# Designing a nanobody against a DUF1971 domain-containing protein

The target is a DUF1971 domain-containing protein from Alphaproteobacteria.

Target sequence: MRKKLPDNVEKYSESPLFNEQTIPAKLASNHDLKAGVWGKVCVVSGILEYIIPGDPDEVHVIREGEHIISEPEQVHFVRSVGPVEFKVEFYR

Starting nanobody, numbered sequentially along the chain: QVQLQESGGGLVQAGGSLRLSCAASGTIDSSYIVGWYRQAPGKERELVAGIYSNGETKYADSVKSRFTISRDNAKNTVYLQMNSLKPEDTAVYYCAAVPFDDPEDKYWGQGTQVTVSS

All structures and binding effects described here are computed, not measured.

## CDR3 and the target's P16–F18 surface

With I33D, K58N and F100W in place, predicted binding is weaker than for the running best, here the starting design. The binder's F100, in CDR3, lies against the target's S15, P16, F18 and F90, while its backbone hydrogen-bonds to the target's S13. The binder's I33 (CDR1) and K58 (CDR2) make no lasting contact. The variant has no reliable placement on the target, so the loss cannot be traced to one edit.

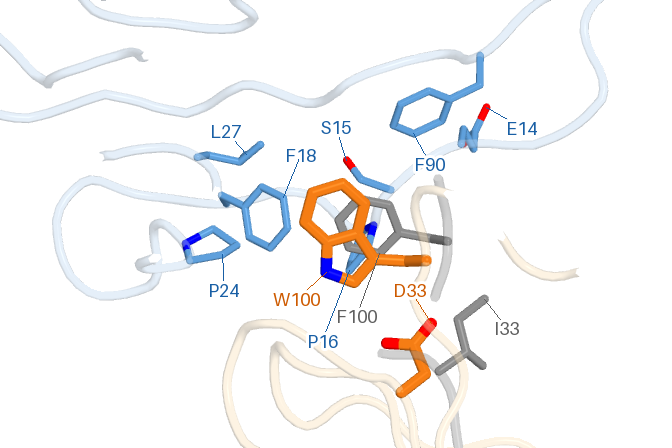
Binder edits F100W and I33D near the target's P16, F18 and F90, with old side chains gray, new ones orange and target residues blue. Only one of the repeated predictions is pictured each time, with dashes for its possible hydrogen bonds; the text goes by what most predictions agree on, which may be fewer bonds.

The predicted affinity conferred by S30Y, F100L and E104D roughly equals that of the running best, and the edits are not kept. In CDR1, Y30 rests on the target's P24 as serine did. L100 retains the backbone bond to the target's S13 and the contact with S15, but no longer reaches P16, F18 or F90. D104 preserves the salt bridge to the target's R92. The contacts do not explain why thinner packing has no net cost.

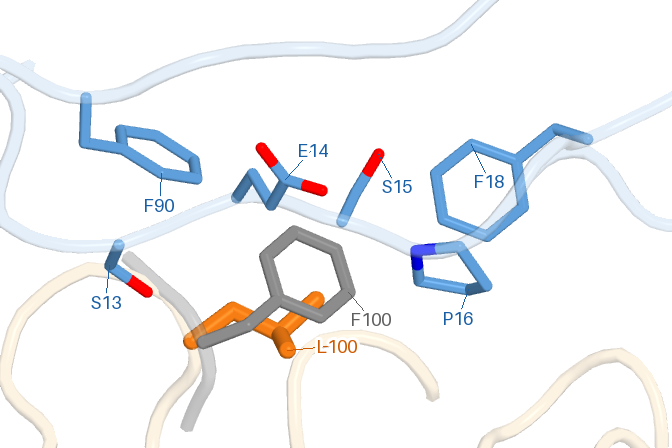
F100L beside the target's S13, S15, P16, F18 and F90.

When E56I and F100W are introduced, the modeled complex is weaker. The binder's E56, in CDR2, has no persistent contact to lose, and tryptophan keeps position 100 aromatic while enlarging it. The pose becomes uncertain, leaving the cause open.

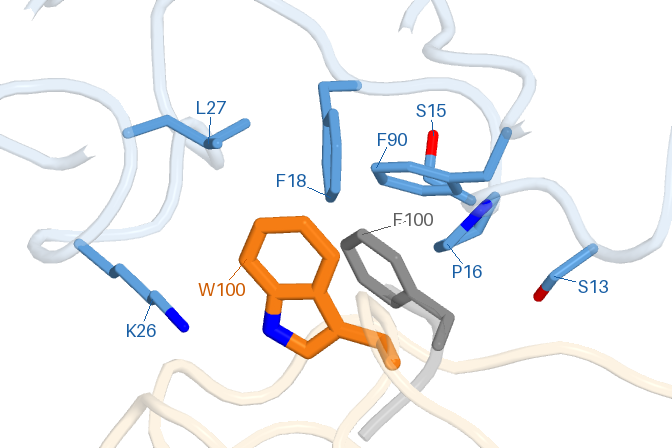
F100W among the target's P16, F18, L27 and F90.

When S30A, F100G and D102K are modeled, the complex is strongly destabilized. No dependable pose emerges, but chemistry suggests reasons. Alanine removes a hydroxyl near the target's P24, and glycine strips away the ring that meets its F18 and F90. Lysine replaces the acid paired with the target's K34, which could turn attraction into repulsion.

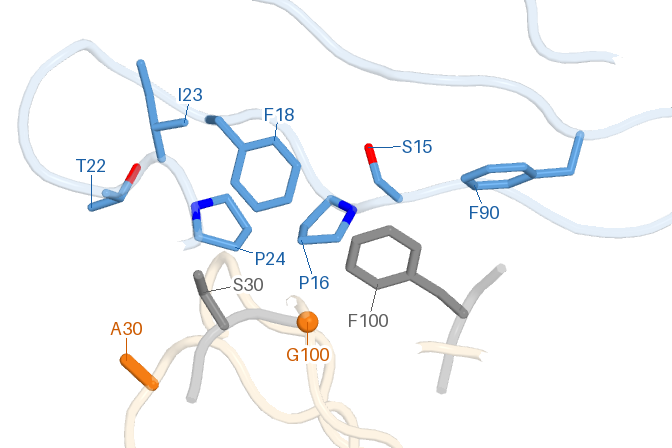
F100G and S30A overlaid on the earlier pose, near the target's F18, P24 and F90.

## The target's Y12–S13 strand and the binder's CDR2 rim

With I33R, E56N and P103D in place, predicted binding is weaker than for the running best. Of the original residues, only P103 in CDR3 touches the target consistently, sitting on the strand residues Y12 and S13. Aspartate gives up proline's nonpolar ring and its restraint on the backbone. Either might matter, though the variant's placement is unresolved.

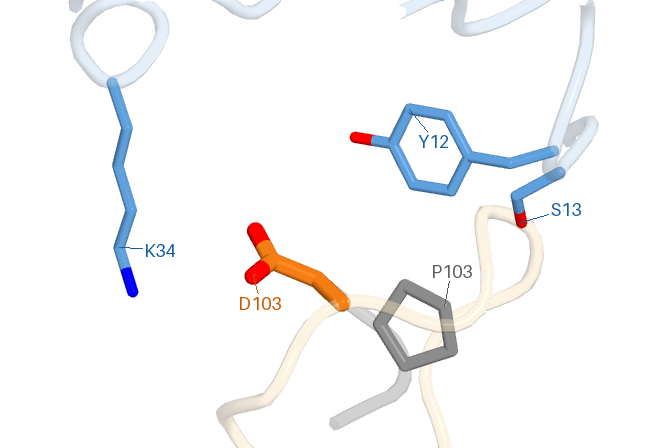
P103D overlaid on the earlier pose, beside the target's Y12, S13 and K34.

The predicted affinity conferred by S53R and P103L trails that of the running best. The binder's S53, in CDR2, only grazes the target's P16, and arginine adds bulk and charge there. Leucine keeps position 103 nonpolar but frees its backbone. With no clear pose, we can only suspect that hydrophobicity alone does not replace proline.

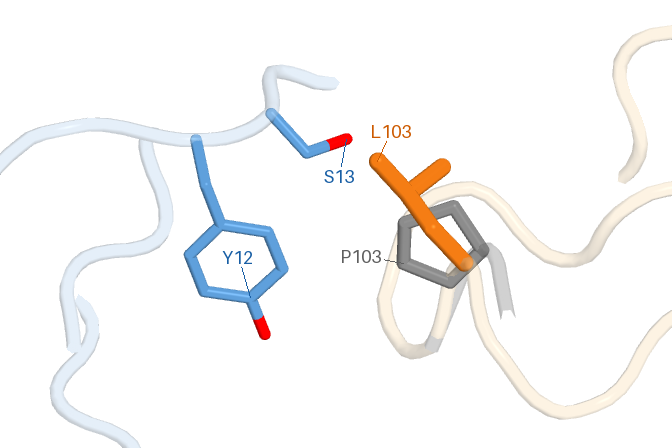
P103L next to the target's Y12 and S13.

When S30L and Y52D are introduced, the modeled complex is about as stable as before, and the starting design stays. The binder shifts: L30 leaves the target's P24, D52 only brushes the P16 on which tyrosine rested, and the binder's N54 also loses P16. These rim contacts therefore appear to be negotiable.

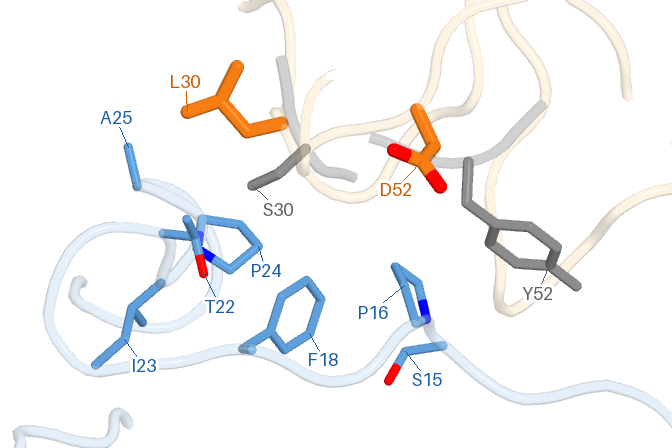
S30L and Y52D near the target's P16, F18 and P24.

## The acidic stretch of CDR3 and its neighbors

When N54S and D101T are modeled, the complex is destabilized. In the running best, N54 touches the target's P16. D101 forms a salt bridge with the target's helical K26, lies against its F90 and makes a backbone hydrogen bond to its Y12. Neutral threonine cannot supply the salt bridge, a plausible cost, although the new pose is uncertain.

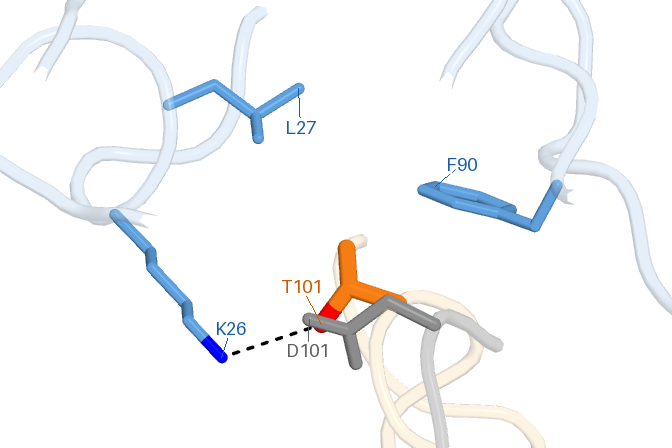
D101T beside the target's K26, L27 and F90.

With Y32W, P103F and E104T in place, predicted binding is much weaker than for the running best. The binder's Y32, in CDR1, has no regular partner on the target. The other edits put a large ring where proline fits against the target's Y12 and S13, and remove the charge that pairs with its R92. Both could hurt, but no trustworthy pose is available to show it.

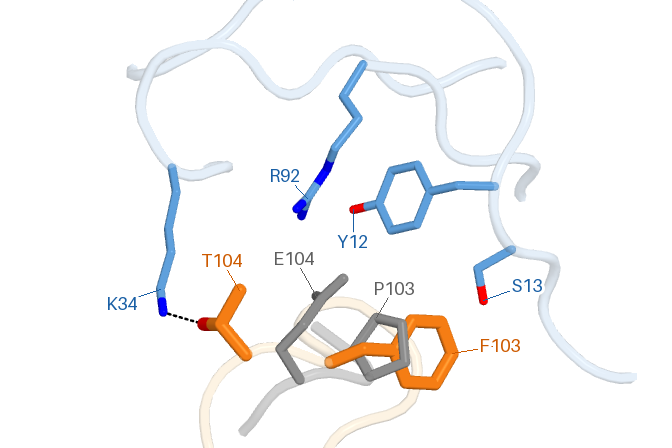
P103F and E104T near the target's Y12, S13 and R92.

The predicted affinity conferred by S31I, F100L and P103M falls far below that of the running best. The binder's S31 only skims the target's P24, and the variant has no well-defined placement. Since L100 was tolerated in another combination, suspicion falls on the bulkier I31, the flexible M103 or the edits acting together.

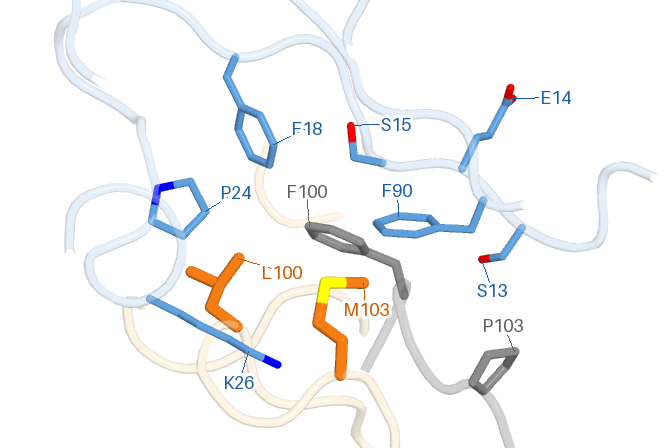
F100L and P103M overlaid on the earlier pose, near the target's S13, F18 and F90.

When F100N and D101M are introduced, the modeled complex is much weaker. Asparagine offers a small polar group to the target's largely nonpolar P16, F18 and F90, while methionine offers no charge to its K26. This double mismatch may explain why the binder finds no settled position.

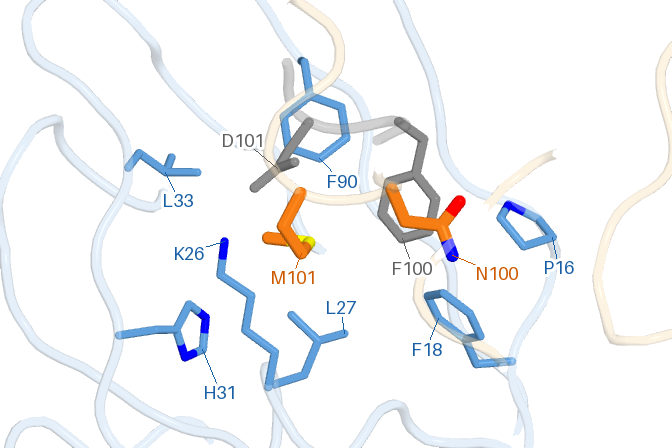
F100N and D101M near the target's F18, K26 and F90.

When F100Q and P103M are modeled, the complex is destabilized, again without a reliable pose. A polar amide replaces the ring against the target's F18 and F90, and a flexible chain replaces the proline against its Y12. CDR3 probably loses both nonpolar fit and rigidity. The starting design remains the running best.

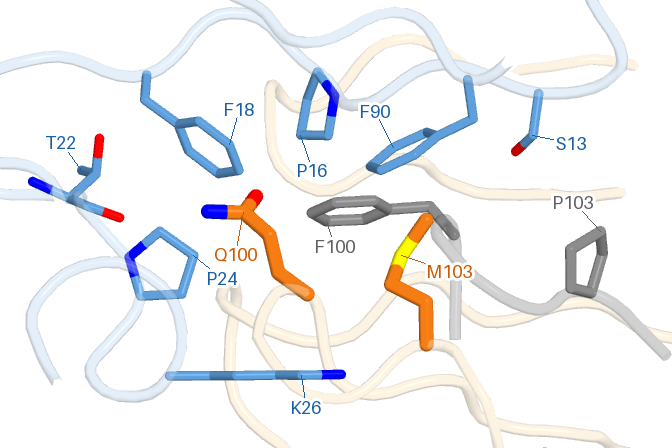
F100Q and P103M overlaid on the earlier pose, near the target's S13, F18 and F90.

## CDR1, CDR2 and the target's S15–P24 loop

With S30N and F100W in place, predicted binding is much stronger than for the running best, and both edits are carried forward. Where S30 rested on the target's P24, N30 hydrogen-bonds to the backbone of its T22. W100 keeps all of phenylalanine's partners. The binder's N54 eases off the target's P16, and D101 loses its backbone bond to the target's Y12. Because F100W also appeared in two weaker variants, the new bond from N30 is an appealing explanation, but neither edit is tested alone.

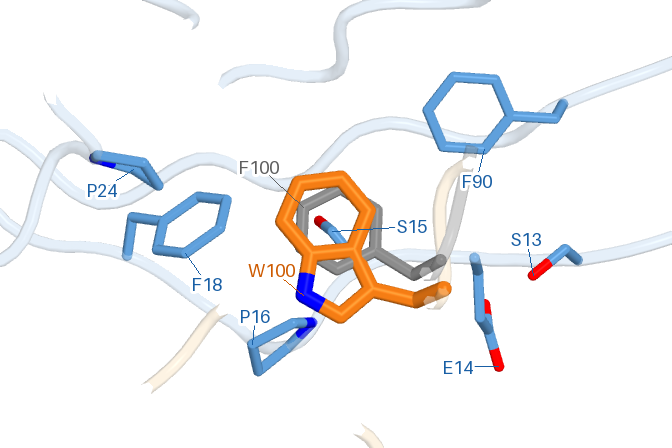
F100W against the target's S15, P16, F18 and F90.

The predicted affinity conferred by N54F and K58R falls far short of that of the new running best. Whereas N54 lightly touches the target's P16 and L17, F54 sits against P16 and F18. R58 gains a salt bridge to the target's E14, and the binder's Y52 loses contact with the target's S15. These changes do not account for so large a drop: additional contacts need not make a better design.

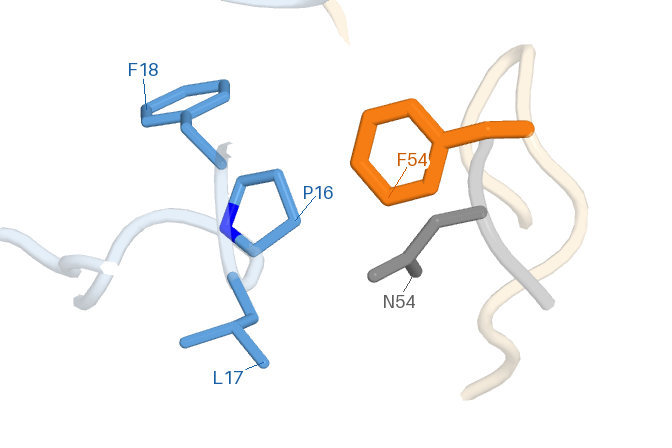
N54F beside the target's P16, L17 and F18.

When N54Y and P103E are introduced, the modeled complex is much weaker, and its pose is unclear. Position 54 again takes an aromatic ring beside the target's P16 and L17, while a flexible acid replaces the proline at the target's Y12 and S13. Each change echoes earlier losses, so either could contribute.

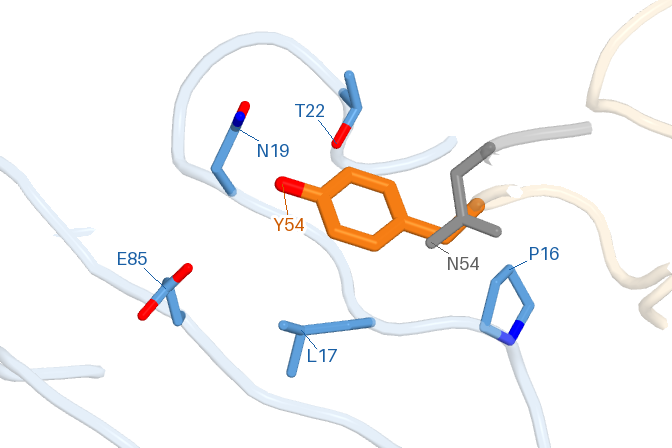
N54Y overlaid on the earlier pose, near the target's P16, L17 and T22.

## The center of CDR3 and the flanking contacts

When W100R, P103L and E104S are modeled, the complex is strongly destabilized, with no convincing placement. Arginine brings positive charge to the target's nonpolar patch, near its K26. Leucine removes the proline, and serine cannot form the salt bridge to the target's R92. All are plausible liabilities.

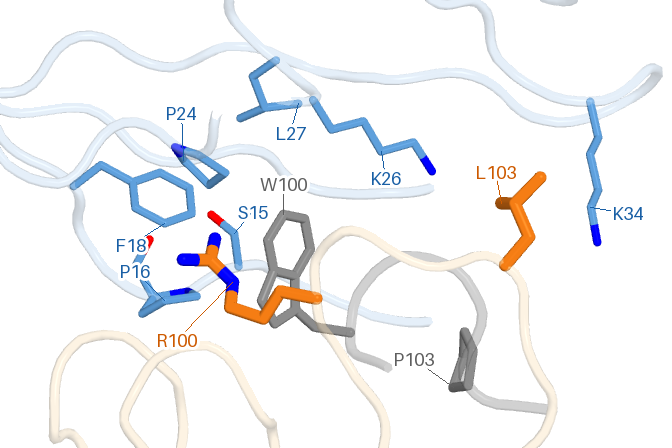
W100R and P103L overlaid on the earlier pose, near the target's F18, K26 and K34.

With I33L, W100F and E104D in place, predicted binding is stronger than for the running best, and all three edits are kept. The restored F100 retains tryptophan's contacts and also reaches the target's L27. The shorter D104 still pairs with the target's R92. L33, like isoleucine, makes no lasting target contact, and the binder's Y52 loses the target's S15. A snugger fit at position 100 may help, but the credit cannot be divided. Tryptophan is evidently not needed to sustain the earlier gain.

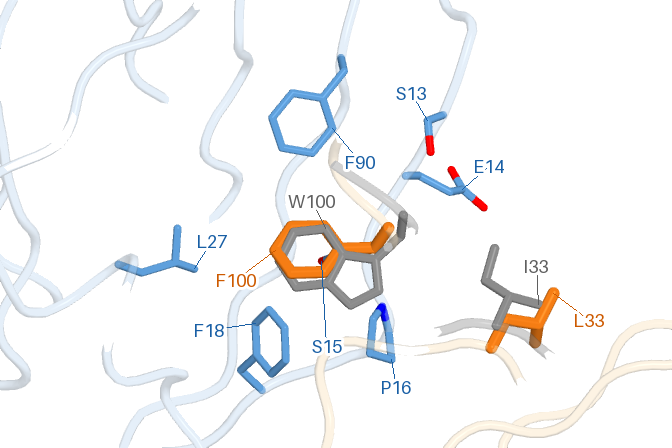
W100F and I33L, with the target's P16, F18, L27 and F90.

The predicted affinity conferred by N54S, F100D and D101G trails that of the running best by a wide margin. In the running best, N54 hydrogen-bonds to the backbone of the target's L17, which serine may be too short to reach. Aspartate puts charge against the target's nonpolar patch, and glycine abandons its K26 and F90. The pose is uncertain, so these explanations remain inferences.

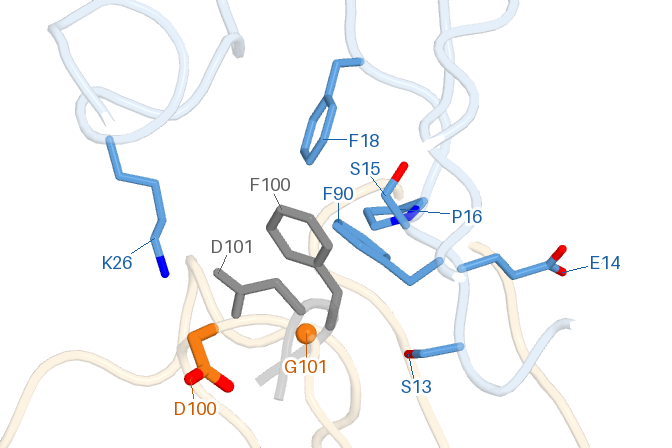
F100D and D101G overlaid on the earlier pose, near the target's F18, K26 and F90.

When N30Q and D102Q are introduced, the modeled complex is weaker. The longer Q30 rests on the target's P24 instead of bonding to its T22 backbone. Neutral Q102 loses the salt bridge to the target's K34 and only brushes its K26. The binder shifts, so that Y32 meets the target's S13 and E14, and S53 hydrogen-bonds to the E14 backbone. Meanwhile, the binder's Y52 and E56 leave the target's P16, and N54 loses its bond to L17. The new contacts apparently fail to compensate.

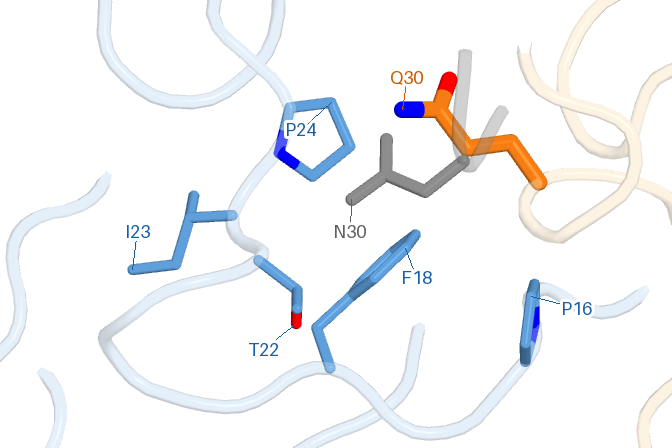
N30Q near the target's T22, I23 and P24.

## What this target wants from a binder

The best design overall carries S30N, I33L and E104D, with phenylalanine back at position 100. It is predicted to bind much more strongly than the starting design, although confidence in its modeled interface is only moderate.

Final sequence: QVQLQESGGGLVQAGGSLRLSCAASGTIDNSYLVGWYRQAPGKERELVAGIYSNGETKYADSVKSRFTISRDNAKNTVYLQMNSLKPEDTAVYYCAAVPFDDPDDKYWGQGTQVTVSS

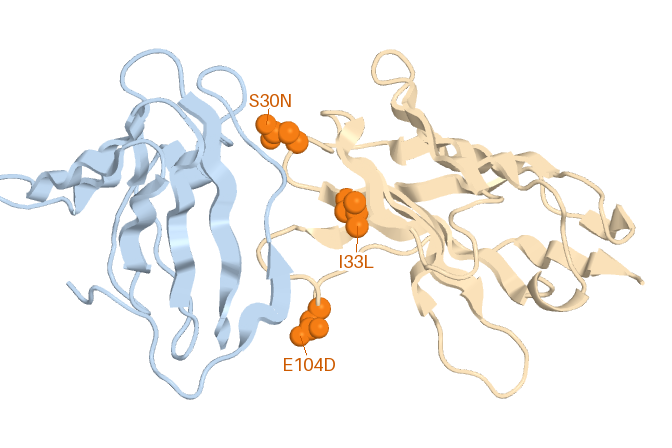
The whole final complex, with the target pale blue, the binder pale orange and side chains that differ from the start as orange spheres.

The predictions favor an interface carried by binder positions 100 to 104. Position 100 suits an aromatic ring against the target's S15, P16, F18, L27 and F90, with its backbone bonded to the target's S13. Phenylalanine and tryptophan both appear in improved designs, and leucine is tolerated in one combination. Acids at 101, 102 and 104 pair with the target's K26, K34 and R92, respectively, and either aspartate or glutamate serves at 104. Proline is favored at 103, against the target's Y12 and S13.

At the rim, the predictions favor asparagines at binder positions 30 and 54, which bond to the backbone of the target's T22 and L17. The binder's Y52 and E56 rest on the target's P16, and E56 also bonds to the L17 backbone.

The predictions disfavor polar residues, charged residues or glycine at 100, loss of any of the three acids, replacement of P103, and aromatic rings at 54. Every variant combines several edits, so these preferences are patterns across variants rather than isolated effects.